The target is a carbohydrate kinase PfkB domain-containing protein from Paracoccaceae; the chain shown may be one domain of it. Its site combines helical surfaces with an exposed strand edge, against which a 75-residue minibinder was modelled. All structures and binding outcomes here were computed rather than measured.

Target sequence: MEPETVARLAFPCLPHLDTLIINDYEAGALSDLPCVVDGKTDLRACLKAAHLIIARGAMACVTVHSVQGAISVDRDGNVHMKPSVRVPPDQNRGANGAGDAFAAGFLYGWHQGQPIDTCLTWAHASAASCLRDSTASNGVGTISECLGLANAWGWRETAW

Starting binder: MRPREILEKAEELRKIAAEVLAEESSSSSSSSSSLEVVLYPSGDGDVSLVIRVRNGRFYILSDGRVALTFDRFER

Co-folded model of the target and the binder:
């Protein structure tokens, strides 16, 4: 989807959302900030973008995820940052469905009333499990299984 | 949230998305925009309904809260 189409769909919807979960490119499209430069995520720009975007809606939180990790900003101005899972290169079968898995993990925690930090951890673990299986239909498993794999592989040491 | 209330919220979101897509269609004289509703069983799940509009997905949780996410945007 072109950046302009993302913004055109999203902006009318922002007052009606309880949460927004987007990647670094989409954050750039919605904030008009260069969140990705030469294929590399600018995490400080992503944080600024999250602040700009939440101010335009009624969401309880806005989450921006990238290869390096994710940032959530809530309506009170609290910031939550969690690194992604360190997926071994030989286990990474591509990004198909990883965004959907991230969202599913986050929303599972959020529905349960988990703290945002836990929601981010669950989101990253779900996305990492999805990356192993290019078909994605049976690759994710339970959140407990996803967390076990994430802890075994480790978490990135992301510079925020 | 009760099923009827979830469907009412889904219809509201569908109308908002349809207005955006209809404006695009009428200005270009293209045929209809596509709006896909994917029902996700709510019995034991946290998500009652997923509505796809282009690359956008609205998740309506079983408690009625609404999330928007996108897929297929280049990483």
């Amino acid at each position: 989807m072109e950046p302009e189409t993302v913004a055109r769909l999203a902006f009318p919807c922002l007052p009606h959302l309880d949460t927004l979960i987007i990647n670094d490119y989409e954050a750039g499209a919605l904030s008009d900030l260069p969140c990705v430069v030469d294929g590399k995520t600018d995490l400080r720009a992503c944080l600024k973008a999250a602040h700009l975007i939440i101010a335009r809606g009624a969401m309880a939180c806005v989450t921006v995820h990238s290869v390096q990790g994710a940032i959530s900003v809530d309506r009170d101005g609290n910031v939550h940052m969690k690194p992604s899972v360190r997926v071994p290169p030989d286990q990474n079968r591509g990004a198909n469905g990883a965004g959907d898995a991230f969202a599913a993990g986050f929303l599972y925690g959020w529905h349960q009333g988990q703290p945002i930090d836990t929601c981010l951890t669950w989101a990253h673990a779900s996305a990492a499990s999805c990356l192993r299986d290019s078909t994605a239909s049976n690759g994710v498993g339970t959140i407990s299984e996803c967390l076990g794999l994430a802890n075994a592989w480790g978490w990135r040491e992301t510079a925020w | 949230m009760r099923p009827r209330e979830i469907l009412e919220k889904a219809e509201e979101l569908r109308k908002i998305a349809a207005e955006v897509l209809a404006e695009e269609s009428s200005s270009s004289s293209s045929s209809s925009s596509s709006l896909e509703v994917v029902l996700y069983p709510s019995g034991d799940g946290d998500v009652s309904l997923v509505i796809r509009v282009r690359n956008g997905r609205f998740y309506i949780l079983s408690d009625g809260r609404v999330a928007l996410t996108f897929d297929r945007f280049e990483r």

The starting design was the first parent sequence, the running best against which each round was compared.

## Round 1: Positions 24 and 66

The binder mutations p.Glu24Gly/p.Val66Arg came out far behind in the prediction. Glu24 had formed a salt bridge with target Arg8, and Val66 had paired its backbone with target Asp18 and Thr19. The variant could not be placed reliably, so its contacts were unknown. Glycine may have loosened the helix, or arginine disturbed the strand pairing.

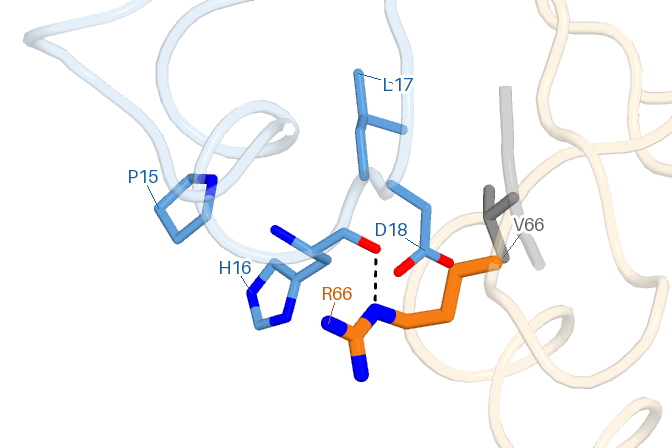
Binder p.Val66Arg near target His16, Leu17 and Asp18, with the old side chain gray, the new one orange and target residues blue. Only one of the repeated predictions is pictured each time, with dashes for its possible hydrogen bonds; the description keeps to bonds found in a majority of the models.

## Round 2: Position 43

With p.Gly43Phe, the design came out ahead in the prediction and became the parent sequence. The loop glycine had made no lasting contact, whereas phenylalanine lay against target Ala104, Gly105, Tyr108, Val140 and Ile143, among others. Its ring probably covered an unused, largely nonpolar patch.

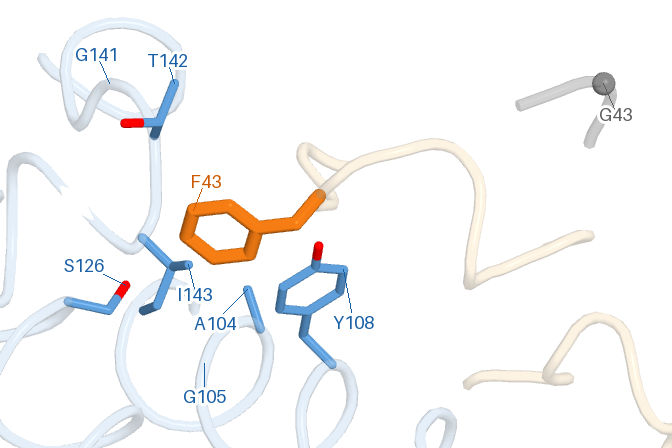
Binder p.Gly43Phe near target Ala104, Tyr108 and Ile143, with the old binder laid onto the new pose.

## Round 3: Positions 17, 27 and 46

Next, p.Ala17Leu/p.Ser27Arg/p.Asp46Ile came out ahead in the prediction and was carried forward. In the binder's loop, Ile46 gave up aspartate's hydrogen bond to the backbone of target Tyr108 but still met that residue and His111. On the helix, Leu17 grazed target Leu9 and Cys13, while Arg27 brought a like charge near target Arg8. Added nonpolar surface may have outweighed that repulsion.

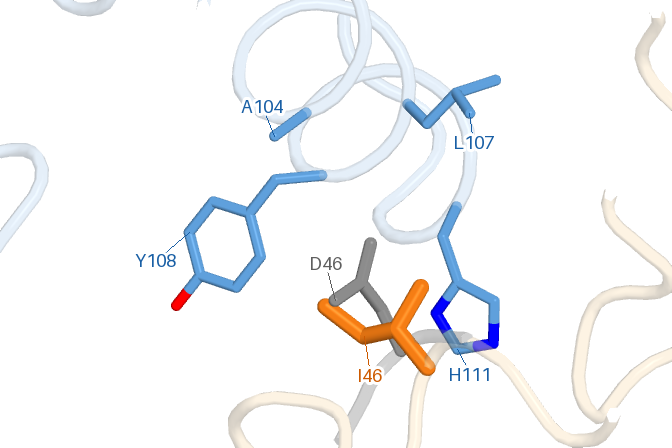
Binder p.Asp46Ile beside target Leu107, Tyr108 and His111.

## Round 4: Positions 29, 33 and 56

The combination p.Ser29Gly/p.Ser33Leu/p.Gly56Leu came out ahead in the prediction, giving a new parent sequence. Binder loop positions 29 and 33 made no steady contact before or after. On the third strand, glycine had only brushed target Leu9, but Leu56 rested against both Leu9 and Ala10. This hydrophobic fit was a plausible, though not isolated, cause.

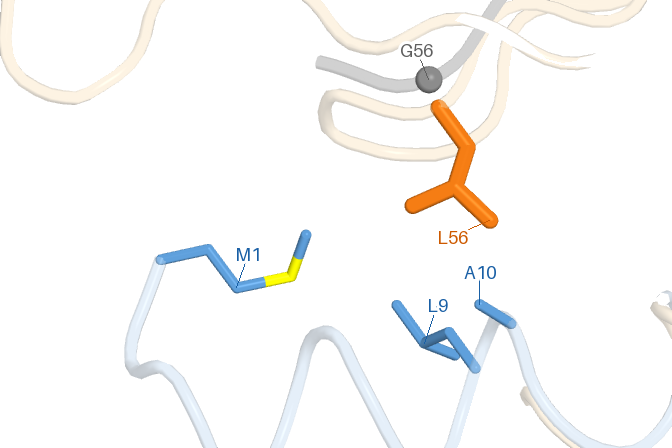
Binder p.Gly56Leu near target Met1, Leu9 and Ala10.

## Round 5: Positions 44, 61 and 65

The prediction put p.Asp44Glu/p.Leu61Gln/p.Arg65Lys far behind. Binder Glu44 preserved the hydrogen bond to target Tyr108. However, Gln61 traded leucine's packing against target Leu107, Trp110 and His111 for one hydrogen bond to the Leu107 backbone. Binder Lys65 still touched target Asp18 but lost arginine's packing and hydrogen bond with Trp110. Uncovering this aromatic region was probably costly.

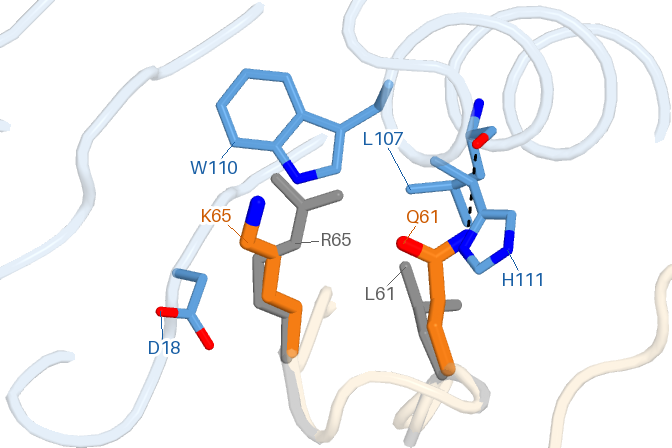
Binder p.Leu61Gln/p.Arg65Lys near target Asp18, Leu107, Trp110 and His111.

## Round 6: Positions 24 and 56

The pair p.Glu24Arg/p.Leu56Lys came out well behind the parent sequence in the prediction. Binder Arg24 touched target Leu9 instead of forming a salt bridge with Arg8. Binder Lys56 still reached target Leu9 and Ala10 and added a hydrogen bond to the Val6 backbone. Extra positive charge likely suited neither the arginine nor its nonpolar neighbors.

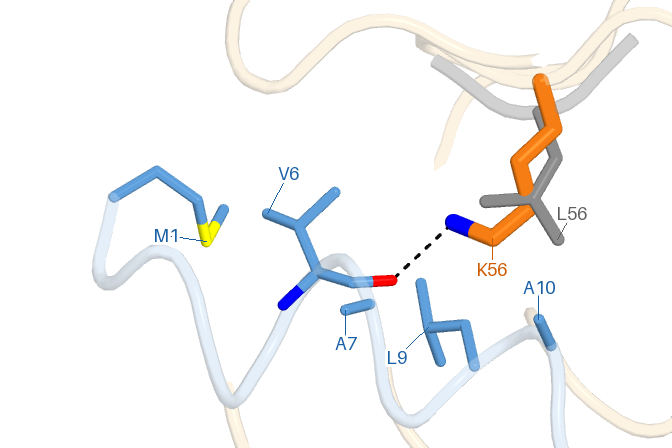
Binder p.Leu56Lys near target Val6, Leu9 and Ala10.

## Round 7: Position 68

On its own, p.Leu68Val came out far behind in the prediction. This fourth-strand residue kept its backbone hydrogen bonds with target Thr19 and Ile21 and its contacts with Leu17 and Leu20, although binder Leu56 lost target Ala10. The contacts hardly explained so large a drop; the shorter valine may have left a cavity.

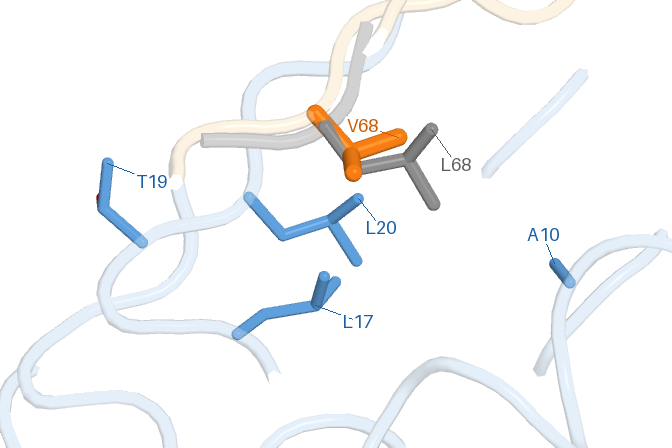
Binder p.Leu68Val near target Ala10, Leu17, Thr19 and Leu20.

## Round 8: Positions 20, 24 and 65

For p.Val20Asp/p.Glu24Leu/p.Arg65Leu, the prediction came out far behind. On the binder helix, Asp20 took over the salt bridge to target Arg8 but abandoned valine's packing against Leu9 and Pro12, while Leu24 met target Thr5 and Leu9. Binder positions 65 and 61 both lost target Trp110. The relocated salt bridge apparently could not offset these losses.

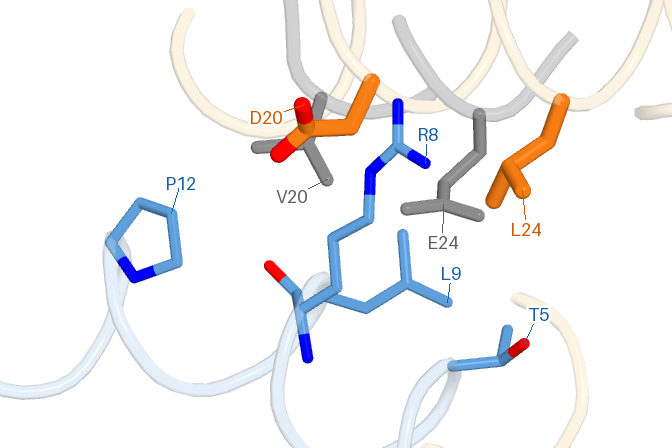
Binder p.Val20Asp/p.Glu24Leu facing target Thr5, Arg8, Leu9 and Pro12.

## Round 9: Positions 44, 59 and 67

The variant p.Asp44Gln/p.Tyr59Val/p.Ala67Pro came out behind by a wide margin in the prediction. Binder Gln44 lost the hydrogen bond to target Tyr108, and Val59 no longer reached target Leu107. Binder Pro67 retained its Leu107 contact, but proline lacks a backbone NH and may have distorted the strand that paired with the target.

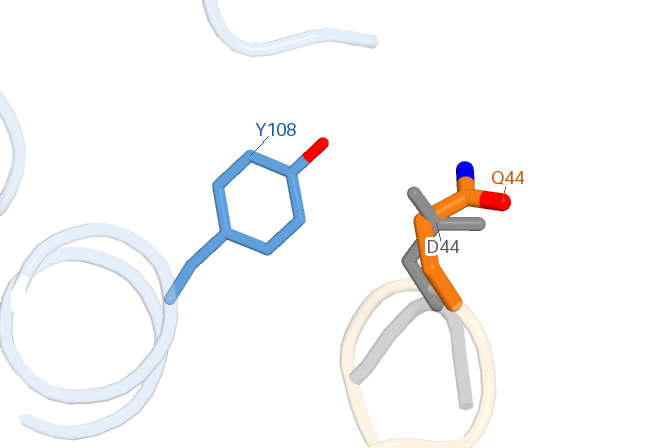
Binder p.Asp44Gln beside target Tyr108.

## Round 10: Positions 16, 17 and 56

With p.Ile16Leu/p.Leu17Ala/p.Leu56Gly, the design came out far behind in the prediction. Binder Leu16 added target Cys13 to its contacts with Pro12 and His16. The two reversions, however, removed Leu17's contact with target Cys13 and most of Leu56's with Leu9 and Ala10, suggesting that this surface favored larger nonpolar side chains.

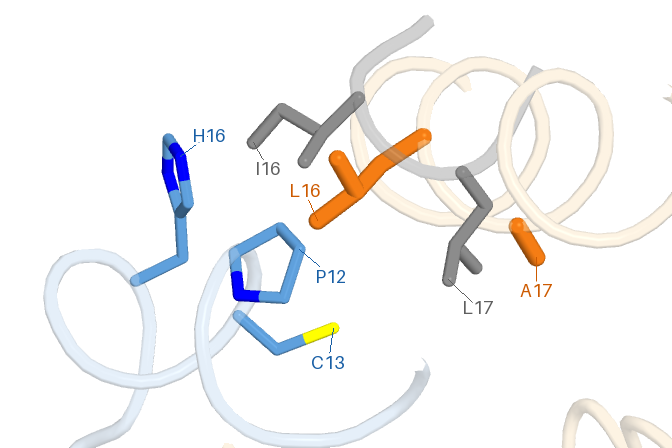
Binder p.Ile16Leu/p.Leu17Ala near target Pro12, Cys13 and His16.

## Round 11: Positions 61, 63 and 74

The prediction placed p.Leu61Lys/p.Asp63Arg/p.Glu74Leu a long way behind, with no dependable pose. In the parent sequence, Leu61 had covered target Leu107, Trp110 and His111, Asp63 had touched target His111, and Glu74 had lacked a steady partner. As in round 5, a polar replacement for Leu61 was a likely contributor.

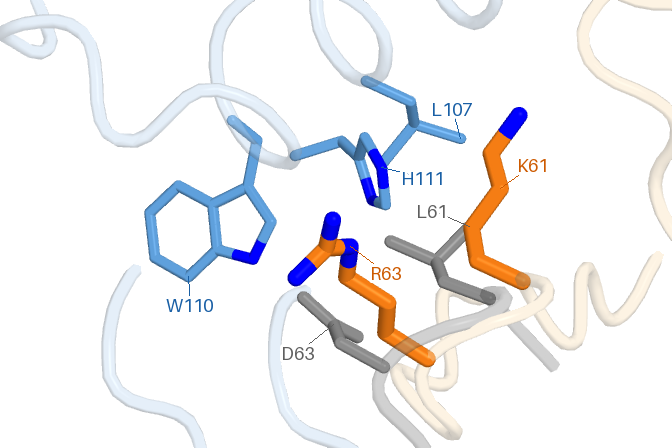
Binder p.Leu61Lys/p.Asp63Arg near target Leu107, Trp110 and His111.

## Round 12: Positions 26 and 54

The mutations p.Ser26Glu/p.Arg54Gly came out ahead in the prediction and entered the parent sequence. Binder position 26 remained without steady contact, and loop Gly54 lost most of arginine's contact with target Met1 and Leu9. Meanwhile, binder Thr69 regained a hydrogen bond to the target Ile21 backbone and touched Ala103. A more flexible turn may have helped the sheet settle.

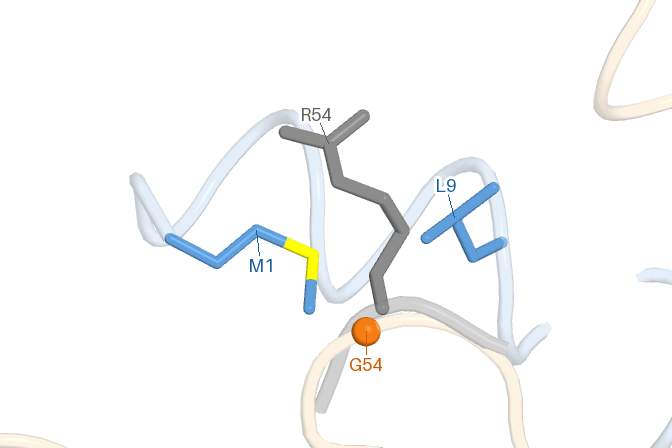
Binder p.Arg54Gly near target Met1 and Leu9.

## Round 13: Positions 15, 55 and 73

In the prediction, p.Lys15Glu/p.Asn55Gly/p.Phe73Asp came out behind. Binder position 15 had no steady partner either way, and Gly55 lost target Met1. Phe73, in the binder's tail, had nestled among target Pro3, Val6, Tyr25, Glu26 and Ala29; aspartate merely skimmed target Asn96. Losing the ring's packing probably contributed.

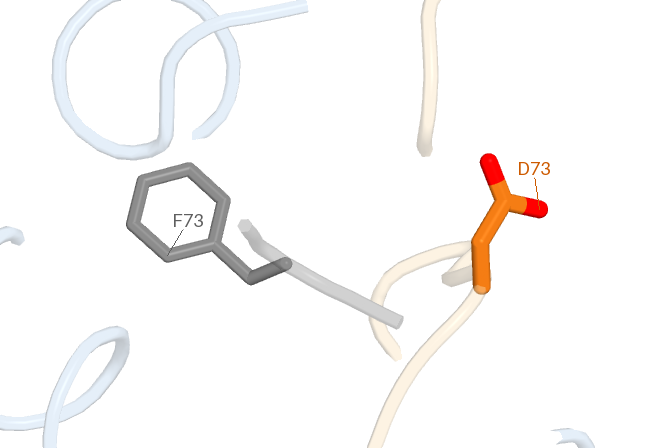
Binder p.Phe73Asp, with the old binder laid onto the new pose and no target residue close enough to draw.

## Round 14: Positions 35, 44 and 62

The set p.Leu35Val/p.Asp44Pro/p.Ser62Arg came out about level in the prediction and was not kept. Binder position 35 made no steady contact, Pro44 lost a faint touch on target Val140, and Arg62 gave up serine's hydrogen bond to target His111. These loop contacts seemed dispensable in this setting.

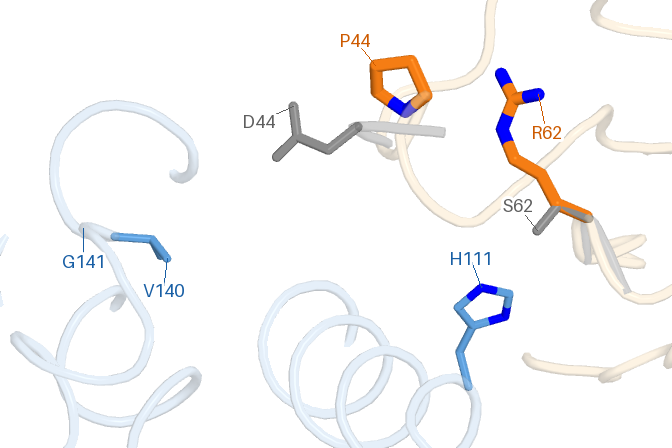
Binder p.Asp44Pro/p.Ser62Arg near target His111, Val140 and Gly141.

## Round 15: Positions 4, 12 and 71

With p.Arg4Glu/p.Glu12Lys/p.Asp71Ser, the design came out ahead in the prediction and replaced the parent sequence. Binder position 4 stayed out of contact, and Lys12 touched target His16 as glutamate had. Ser71 removed a negative charge from beside target Asp100, plausibly easing repulsion, although the three mutations were not tested separately.

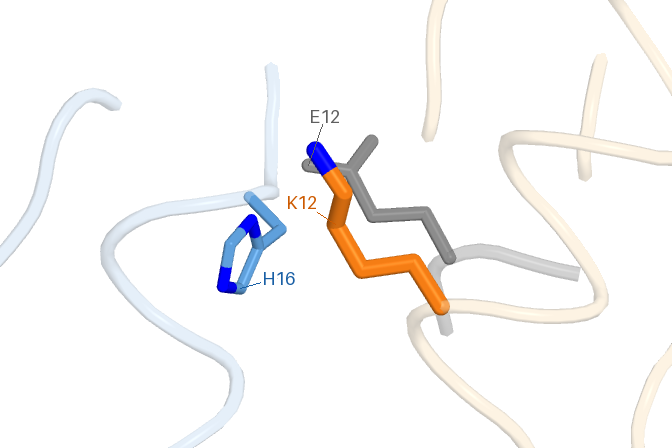
Binder p.Glu12Lys beside target His16.

## Round 16: Positions 24, 66 and 75

The prediction left p.Glu24His/p.Val66Met/p.Arg75Ser roughly even with the parent sequence, which was retained. Binder His24 touched target Thr5 in place of the Arg8 salt bridge, so that bridge appeared not to be essential. Binder Met66 lost target Leu17 but kept the backbone pairing, and Ser75 only grazed target Val67. A new salt bridge between binder Arg57 and target Asp100 may have compensated.

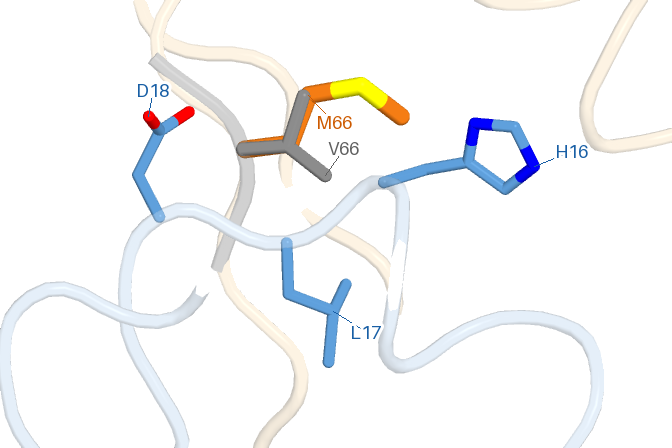
Binder p.Val66Met near target His16, Leu17 and Asp18.

## What the predictions favored

The best design, from round 15, carried the mutations of rounds 2, 3, 4, 12 and 15. It came out far ahead of the start in the prediction, with a confidently modelled interface.

Final binder: MRPEEILEKAEKLRKILAEVLAEESERSGSSSLSLEVVLYPSFDGIVSLVIRVGNLRFYILSDGRVALTFSRFER

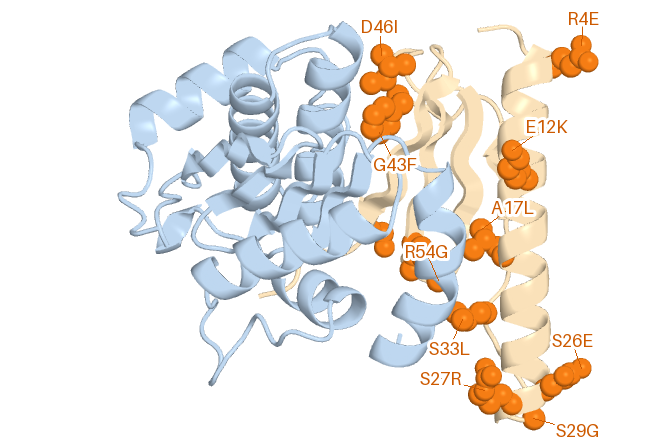
The final complex, with the target pale blue, the binder pale orange and side chains that differ from the start as orange spheres.

The predictions favored a binder strand paired with target Asp18, Thr19 and Ile21 through positions 66 and 68, with leucine rather than valine at 68. On one side, nonpolar binder residues at 17, 20 and 56 covered the target surface around Met1, Leu9 and Cys13. On the other, Phe43, Ile46, Tyr59, Leu61 and Arg65 covered target Ala104, Leu107, Tyr108, Trp110 and His111. Phe43 was the only gain isolated by a single mutation. An aromatic residue at binder position 73 also seemed useful, although its partners shifted.

Charge looked best matched to its neighbors: glutamate or histidine at binder position 24 near target Arg8, and a neutral residue at 71 near target Asp100. Judging mostly from combined mutations, the predictions disfavored polar or charged replacements at binder positions 20, 56, 61 and 73, smaller side chains at the hydrophobic contacts, and proline in the pairing strand.